A nanobody against 7-carboxy-7-deazaguanine synthase

A tryptophan, set in a helix beside a short strand, is the most distinctive residue of this site on 7-carboxy-7-deazaguanine synthase from Pseudomonadota. The binder is a 112-residue nanobody, numbered sequentially along its chain. All structures here are models, and every effect on binding is predicted from them rather than measured.

Target sequence, possibly one domain of the enzyme: MIHKKDEIKFVLCSREDYDWAKKILDQYQLTEKCHVLFSPVYQKLNTTDLGNWILEDHLPVRLQIQLHKLLWGEKPGV

Starting binder: EVQLVESGGGLVQAGGSLRLSCVASGIGTIILTVAWYRQPPGNERDWVATIGPASTDYADSVKGRFTVSRDNAKNTLYLQMNSLEPEDTATYYCWDLNRDIWGQGTLVTVSS

Co-folded model of the target and the binder:
């Protein structure tokens, strides 16, 4: 069950993933039901590109990066 | 809470095949974006492949030999490994990038 306080995060590798996520948002009206976050996979999807896509499409989603991965990489349990 | 469990590792001869599984446990768990990594003995963890909701990507060293796939009904990700070489010997980990969790790993040993 999704509440308005709930968050759904989409971790995206490519433009194709973005287009898929956009379709899911529209099909299920997720941005009206919960907070939606888009996060680029480090070194697979440029953060600026994703940000520009969100702005151009006027999507009511937040852009998020995972800061600890930028600082420490892919460590287990971190 | 949510846990990832890798399975399917073992001892295999060079040229053989293995299929690894990564199963997410927990009520209502959906796996969207997962990476496979491997850690050869005495070395650092190396990226192998990533599967997103609509795309896949592979390290050059495994391209053409390894295939990632998903079964959403079983909440399971697979890594099909073909044409295995001794250099593929490693502990293989799956990483759920949506939740930032790792499994405990499954050991693959490829004998010459």
């Amino acid at each position: 069950m999704i509440h308005k306080k709930d968050e759904i995060k989409f971790v995206l590798c490519s433009r194709e993933d973005y287009d898929w996520a956009k379709k899911i948002l529209d099909q299920y009206q997720l941005t009206e039901k919960c907070h939606v976050l888009f996060s680029p996979v480090y070194q697979k999807l440029n953060t600026t590109d994703l940000g520009n896509w969100i702005l151009e499409d006027h999507l009511p989603v937040r852009l998020q990066i995972q800061l600890h991965k930028l600082l420490w990489g892919e460590k287990p349990g971190v | 809470e949510v846990q990832l469990v890798e399975s399917g590792g073992g001892l295999v001869q060079a040229g053989g095949s293995l299929r690894l599984s990564c199963v997410a446990s927990g009520i209502g768990t959906i796996i969207l974006t997962v990476a496979w990594y491997r850690q050869p003995p005495g070395n650092e963890r190396d990226w192998v492949a990533t599967i997103g909701p609509a795309s896949t990507d592979y390290a050059d060293s495994v391209k053409g030999r390894f295939t990632v796939s998903r079964d959403n009904a079983k909440n399971t990700l697979y890594l099909q490994m073909n044409s295995l070489e001794p250099e593929d010997t490693a502990t293989y980990y799956c990483w759920d990038l949506n939740r930032d969790i790792w499994g405990q790993g499954t050991l693959v040993t490829v004998s010459s």

Each step alters the parent, the best design so far.

Step 1. The substitution p.Ile31Phe replaces a CDR1 residue that has no lasting contact with the target. Per the model, it probably boosts affinity. Phe31 packs against target Phe10, Trp20 and Ile24, and its ring likely reaches a hydrophobic patch that isoleucine leaves uncovered. The variant becomes the parent.

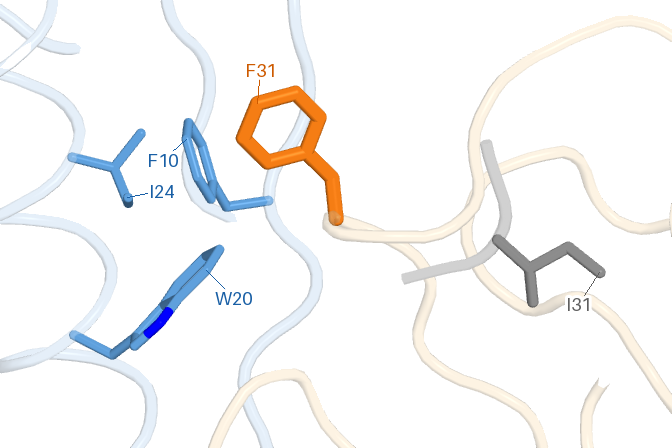
The p.Ile31Phe site near target Phe10, Trp20 and Ile24, with the old binder laid onto the new pose: old side chain gray, new one orange, target residues blue. Here and below, any dashes link polar atoms that lie close in one sampled model; the text goes by what most predictions agree on, which may be fewer bonds.

Step 2. In CDR3, p.Asn98His changes a residue that packs on target Val11 and hydrogen-bonds to target Lys9 through both backbone and side chain. With it, the binder likely ranks far below the parent. The model finds no reliable pose, so contacts cannot explain the drop. The parent stays.

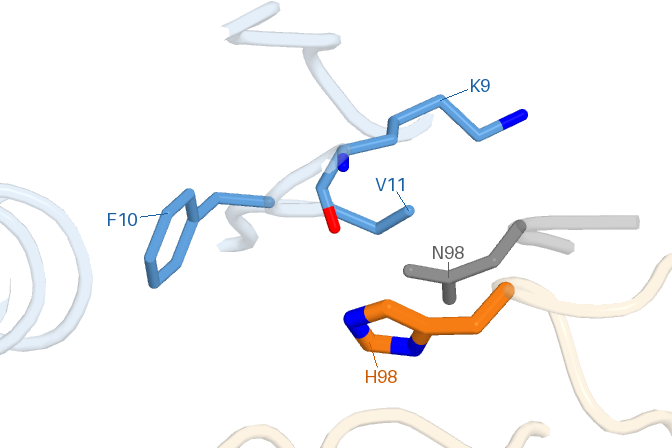
The p.Asn98His substitution beside target Lys9, Phe10 and Val11.

Step 3. Here p.Gly52Ala, at a CDR2 residue that grazes target Cys13 and Asp17, joins p.Asn98His, at the contact with target Lys9 and Val11. The variant is predicted to perform far worse than the parent. Its placement is again uncertain, and since His98 alone does the same, the effect of Ala52 is unknown. Neither is kept.

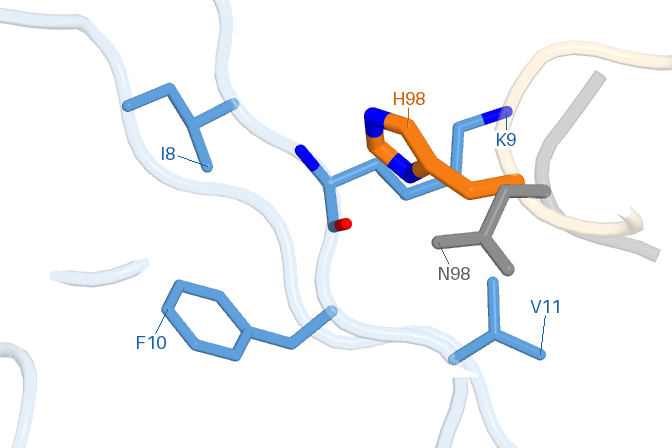
The p.Asn98His substitution with target Ile8, Lys9, Phe10 and Val11.

Step 4. The CDR2 substitution p.Ser55Gly removes a hydroxyl that hydrogen-bonds to target Ser14 and Asp17; the serine's backbone also bonds to Asp17. Once it is made, the binder is expected to grip far more loosely than the parent. No dependable pose emerges. Losing the hydroxyl's bonds, and perhaps loosening the loop, may be the cause, and Ser55 stays.

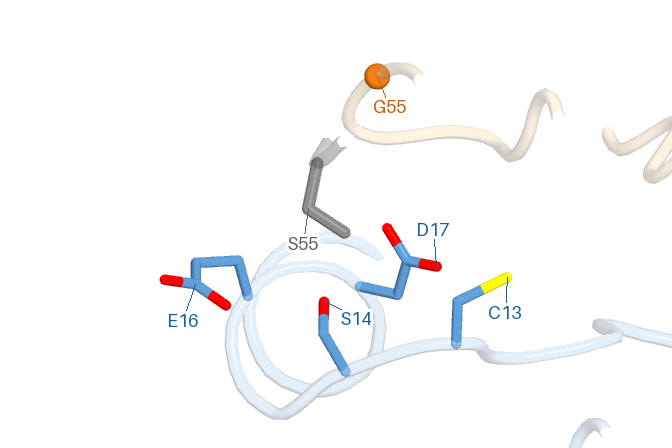
The p.Ser55Gly substitution near target Cys13, Ser14, Glu16 and Asp17.

Step 5. This step combines p.Pro53Gly, p.Ser55Asn and p.Leu97Ile. In the parent, Pro53 rests on target Asp17 and Trp20, Ser55 bonds to target Ser14 and Asp17, and Leu97 in CDR3 packs on target Val11 and Val41, with a backbone bond to target Lys69. The set makes predicted binding much weaker. The model cannot settle on a pose, and no one substitution can be blamed. The parent stands.

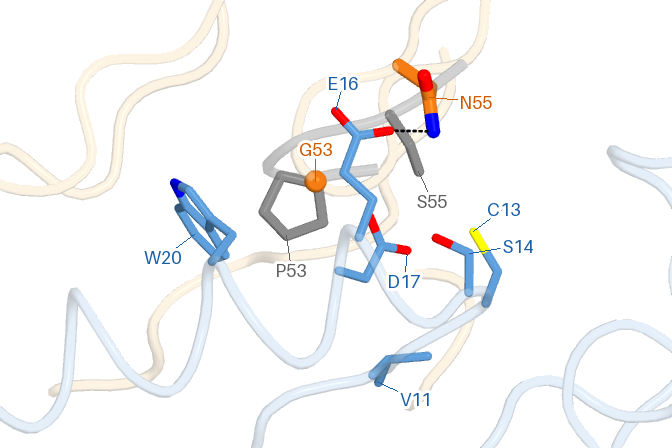
The p.Ser55Asn and p.Pro53Gly substitutions near target Ser14, Asp17 and Trp20.

Step 6. Next come p.Ile30Arg, p.Trp95Lys and p.Asn98His. Ile30 in CDR1 brushes target Trp20, Trp95 in CDR3 lies against target Lys69 and Glu74, and Asn98 engages target Lys9 and Val11. Predicted binding goes up. Lys95 forms a salt bridge with Glu74, despite the like charge of Lys69 nearby, and His98 keeps the asparagine's contacts. Arg30 finds no steady partner, and binder Trp102 leaves target Pro76. The salt bridge is a plausible source of the gain, though it is not tested alone; the effect of His98 evidently depends on its companions. All three are carried forward.

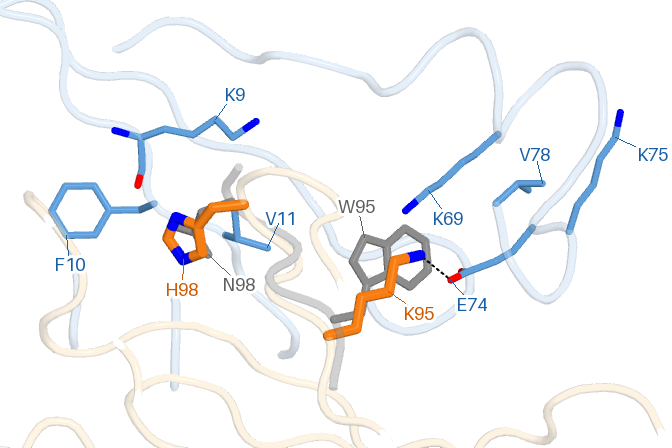
The p.Asn98His and p.Trp95Lys substitutions with target Lys9, Val11, Lys69 and Glu74.

Step 7. In CDR2, p.Thr50Val changes a residue that just reaches target Cys13 and Lys44, and p.Pro53Tyr one that rests on target Asp17 and Trp20. Per the model, the pair probably raises affinity over the parent's. Tyr53 keeps the proline's packing, extends it to target Phe10, Val11 and Leu12, and hydrogen-bonds to the Val11 backbone, while its own backbone bonds to Asp17. Val50 packs on Cys13, and binder Arg45 on target Pro76. A ring bridging helix and strand likely helps, although Val50 may share the credit. Both enter the parent.

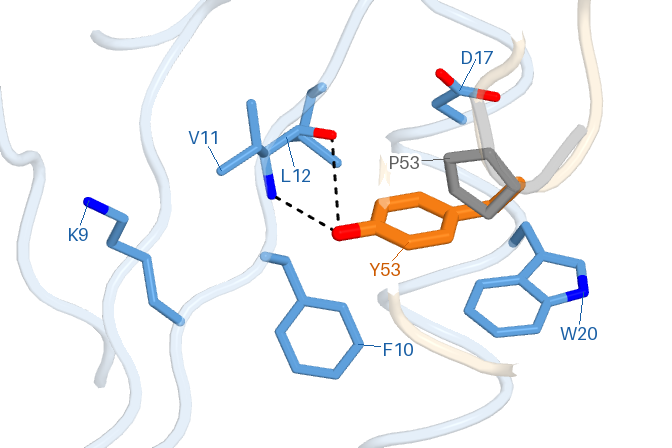
The p.Pro53Tyr substitution among target Phe10, Val11, Leu12, Asp17 and Trp20.

Step 8. The substitution p.Tyr53Leu replaces that bridging ring, and p.Asp100Gly removes a CDR3 residue salt-bridged to target Lys69. With both, the binder likely ranks far below the parent. Leu53 still touches target Phe10, Asp17 and Trp20 but loses Val11 and Leu12. Gly100 makes no lasting contact, and binder Tyr37 and Lys95 both release target Glu74. Losses in either region could account for the decline, and the parent is unchanged.

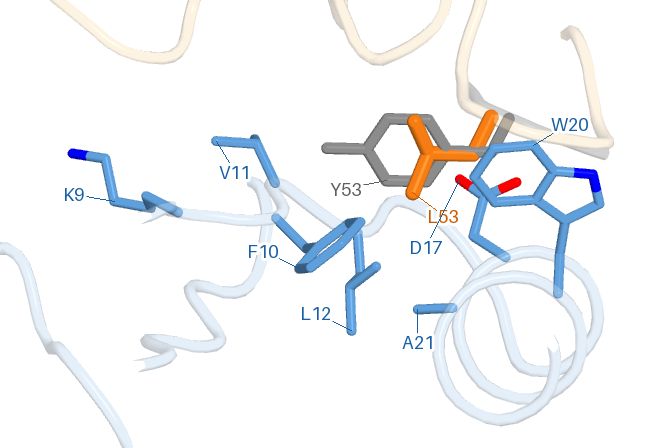
The p.Tyr53Leu substitution among target Phe10, Val11, Leu12, Asp17 and Trp20.

Step 9. On its own, p.Asp100Glu lengthens the acid that pairs with target Lys69. The variant is predicted to perform on par with the parent. Glu100 preserves the salt bridge and adds a hydrogen bond to target Gln66, but approaches the like-charged target Glu74, which loses its bond to binder Tyr37. Gains and losses appear to cancel, and Asp100 remains.

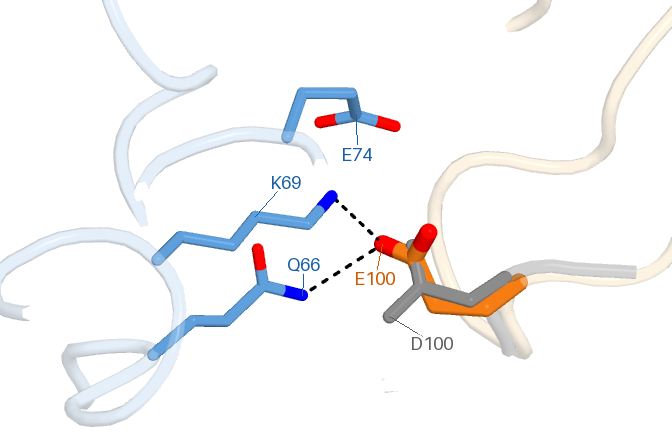
The p.Asp100Glu substitution near target Gln66, Lys69 and Glu74.

Step 10. The substitution p.His98Phe exchanges a ring that packs on target Lys9 and Val11, at a position hydrogen-bonded to Lys9. The binder is then expected to hold the target far more loosely than the parent does. Phe98 keeps the packing but not the hydrogen bonds. Binder Phe31, Tyr37 and Arg45 also lose touch with target Ile24, Glu74 and Pro76, respectively. A ring with no polar atom probably cannot secure the strand's exposed backbone. His98 stays.

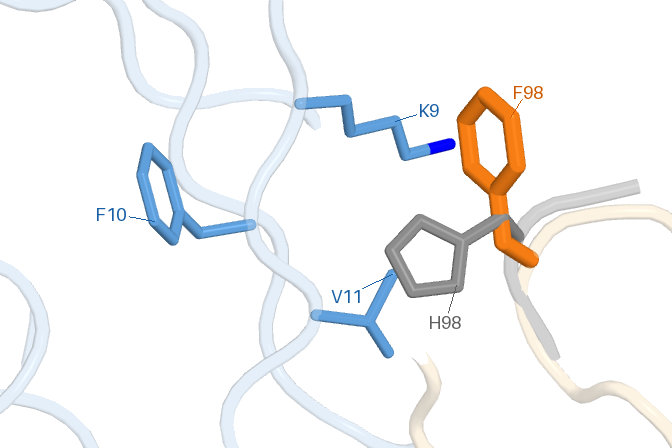
The p.His98Phe substitution beside target Lys9, Phe10 and Val11.

Step 11. Here p.Tyr53Leu accompanies p.Lys95Arg and p.Leu97Arg. Tyr53 spans the target's strand and helix, Lys95 pairs with target Glu74, and Leu97 packs on target Val41. Together they make computed binding much weaker. No trustworthy pose results. Giving up the ring and setting a charge against a valine are both possible costs, but cannot be separated. None is adopted.

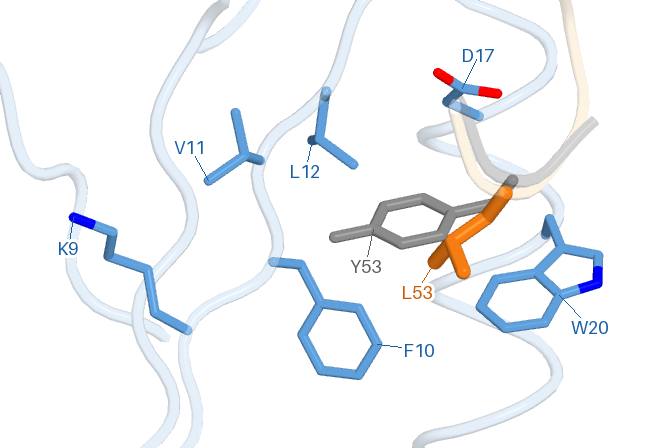
The p.Tyr53Leu substitution near target Phe10, Val11 and Trp20, with the variant laid onto the earlier design's pose.

Step 12. This step brings p.Phe31Leu, p.Tyr53His and p.Leu97Trp. Phe31 and Tyr53 both lie against target Phe10 and Trp20, and Leu97 against target Val41. Predicted binding falls steeply. The complex is too uncertain to read, though smaller side chains may underfill the aromatic patch and tryptophan may crowd Val41. The parent is retained.

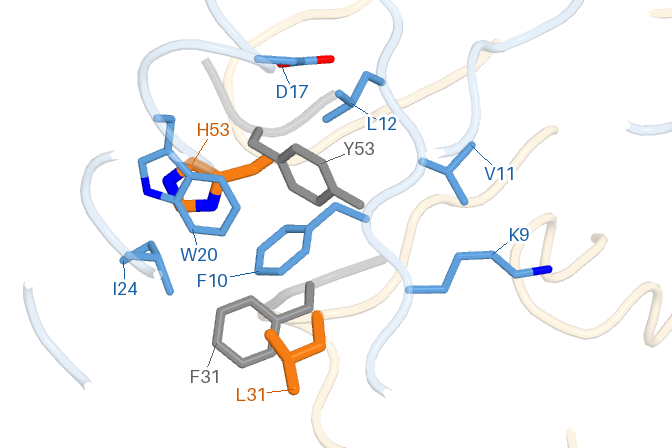
The p.Tyr53His and p.Phe31Leu substitutions near target Phe10, Trp20 and Ile24.

Step 13. The substitutions are p.Thr33Ile, p.Ser55Thr and p.Leu97Val. Thr33 in CDR1 packs on target Val11 and bonds to its backbone, Ser55 bonds to target Ser14 and Asp17, and Leu97 touches target Val41. Per the model, the set probably lowers affinity sharply. There is no firm pose to inspect. Isoleucine lacks the hydroxyl of Thr33, but the other changes may matter as much. All are discarded.

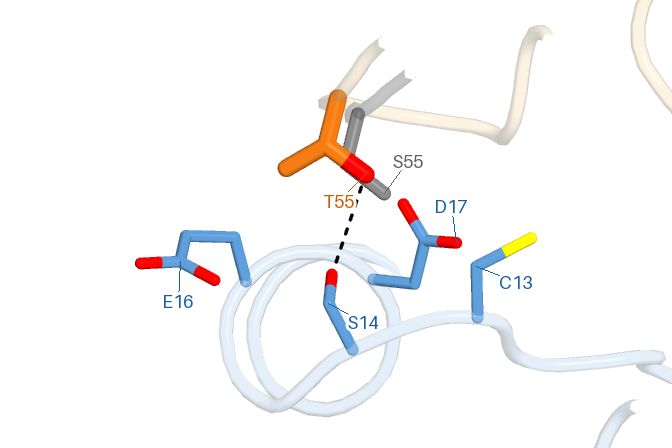
The p.Ser55Thr substitution near target Cys13, Ser14, Glu16 and Asp17.

Step 14. Now p.Thr33Ile is paired with p.Tyr53Val, changing two residues that pack on target Val11 and hydrogen-bond to its backbone. The binder likely ranks far below the parent. Its position on the target is unresolved. Neither new side chain can hydrogen-bond, which may leave that backbone without a partner. The parent stands.

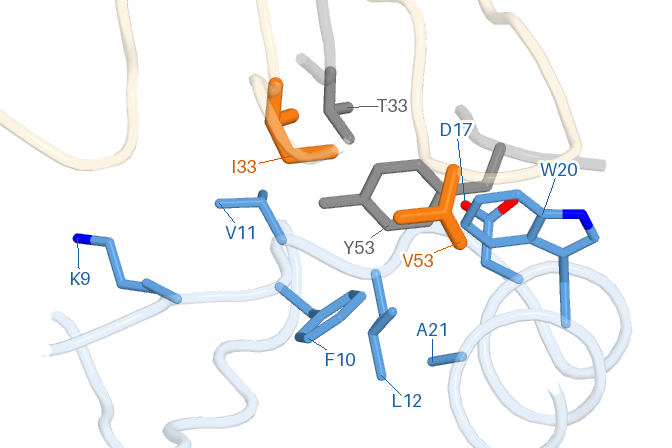
The p.Tyr53Val and p.Thr33Ile substitutions near target Phe10, Val11, Leu12 and Trp20.

Step 15. Alone, p.Tyr53Trp enlarges the ring that reaches from target Trp20 to Val11 and Leu12. The variant is predicted to perform far worse than the parent. Trp53 retains target Phe10, Asp17 and Trp20 and gains Ile24, but gives up Leu12 and Val11, including the hydrogen bond to Val11. Binder His98 also stops packing on target Lys9. Tyrosine's shape and hydroxyl seem to matter more than aromatic bulk, and Tyr53 stays.

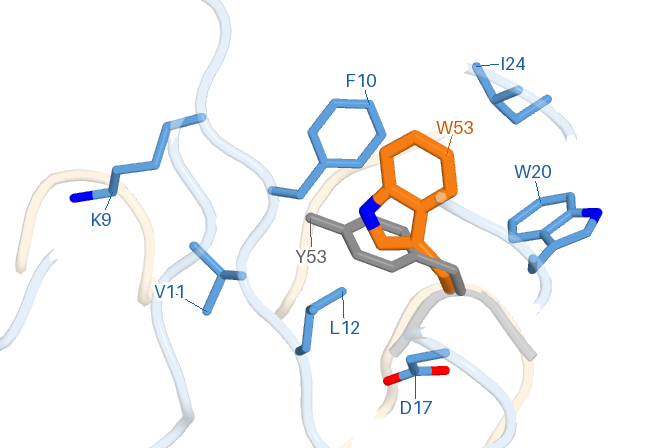
The p.Tyr53Trp substitution among target Phe10, Val11, Asp17, Trp20 and Ile24.

Step 16. This step combines p.Arg30His, p.Ala54Thr and p.Leu97Ile. Arg30 skims target Trp20 and Tyr28; Ala54 in CDR2 packs on target Glu16 and Trp20, with a backbone bond to Asp17; Leu97 meets target Val41. With these in place, the binder is expected to grip far more loosely than the parent. The model offers no convincing pose. Threonine might crowd the helix, but the cause is not isolated, and the parent is kept.

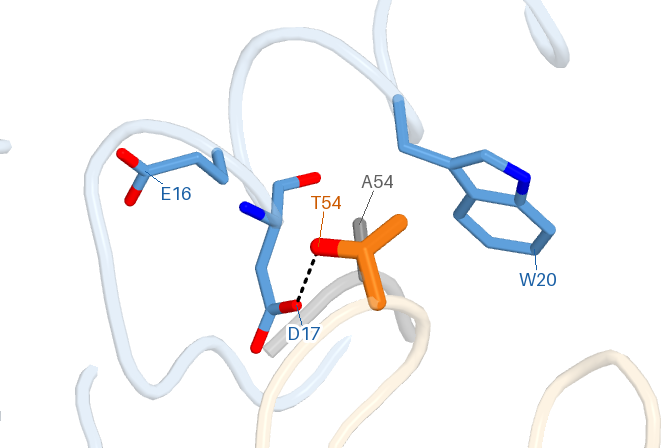
The p.Ala54Thr substitution beside target Glu16, Asp17 and Trp20.

The best design is the one from step 7, carrying p.Ile30Arg, p.Ile31Phe, p.Thr50Val, p.Pro53Tyr, p.Trp95Lys and p.Asn98His. It is predicted to bind far better than the starting nanobody, through a confidently modelled interface.

Final binder: EVQLVESGGGLVQAGGSLRLSCVASGIGTRFLTVAWYRQPPGNERDWVAVIGYASTDYADSVKGRFTVSRDNAKNTLYLQMNSLEPEDTATYYCKDLHRDIWGQGTLVTVSS

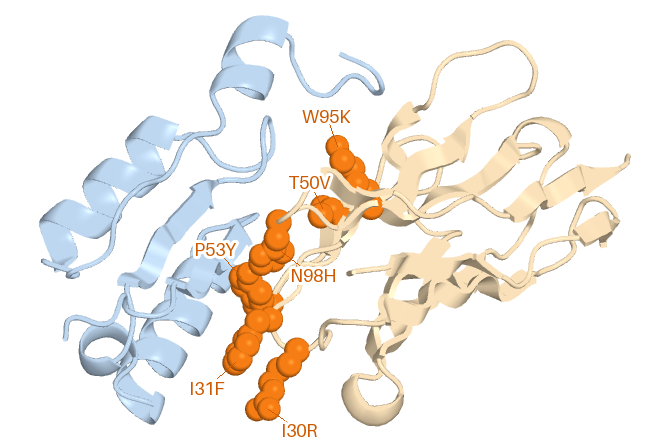
The whole final complex, with the target pale blue, the binder pale orange and side chains that differ from the start as orange spheres.

The predictions favor aromatic cover for target Phe10, Trp20 and Ile24, supplied by phenylalanine at binder position 31 and tyrosine at 53. They also favor hydrogen-bonding side chains along the target strand: binder Thr33 and Tyr53 at Val11, and His98 at Lys9, although histidine succeeds only alongside Arg30 and Lys95. Small residues, binder Ala54 and Ser55, suit the start of the target helix, with the serine bonding to Ser14 and Asp17.

Around this core, the favored design matches charges, placing lysine at binder position 95 against target Glu74, either acid at 100 against target Lys69, and Asp57 against target Lys44. Binder Val50 and Leu97 give nonpolar contact with target Cys13 and Val41.

The predictions argue most directly against glycine at binder position 55, tryptophan at 53 and phenylalanine at 98. Replacing Thr33, Ala54 or Leu97, or shrinking Tyr53, also fares poorly, but only in combinations, so those cautions are less certain.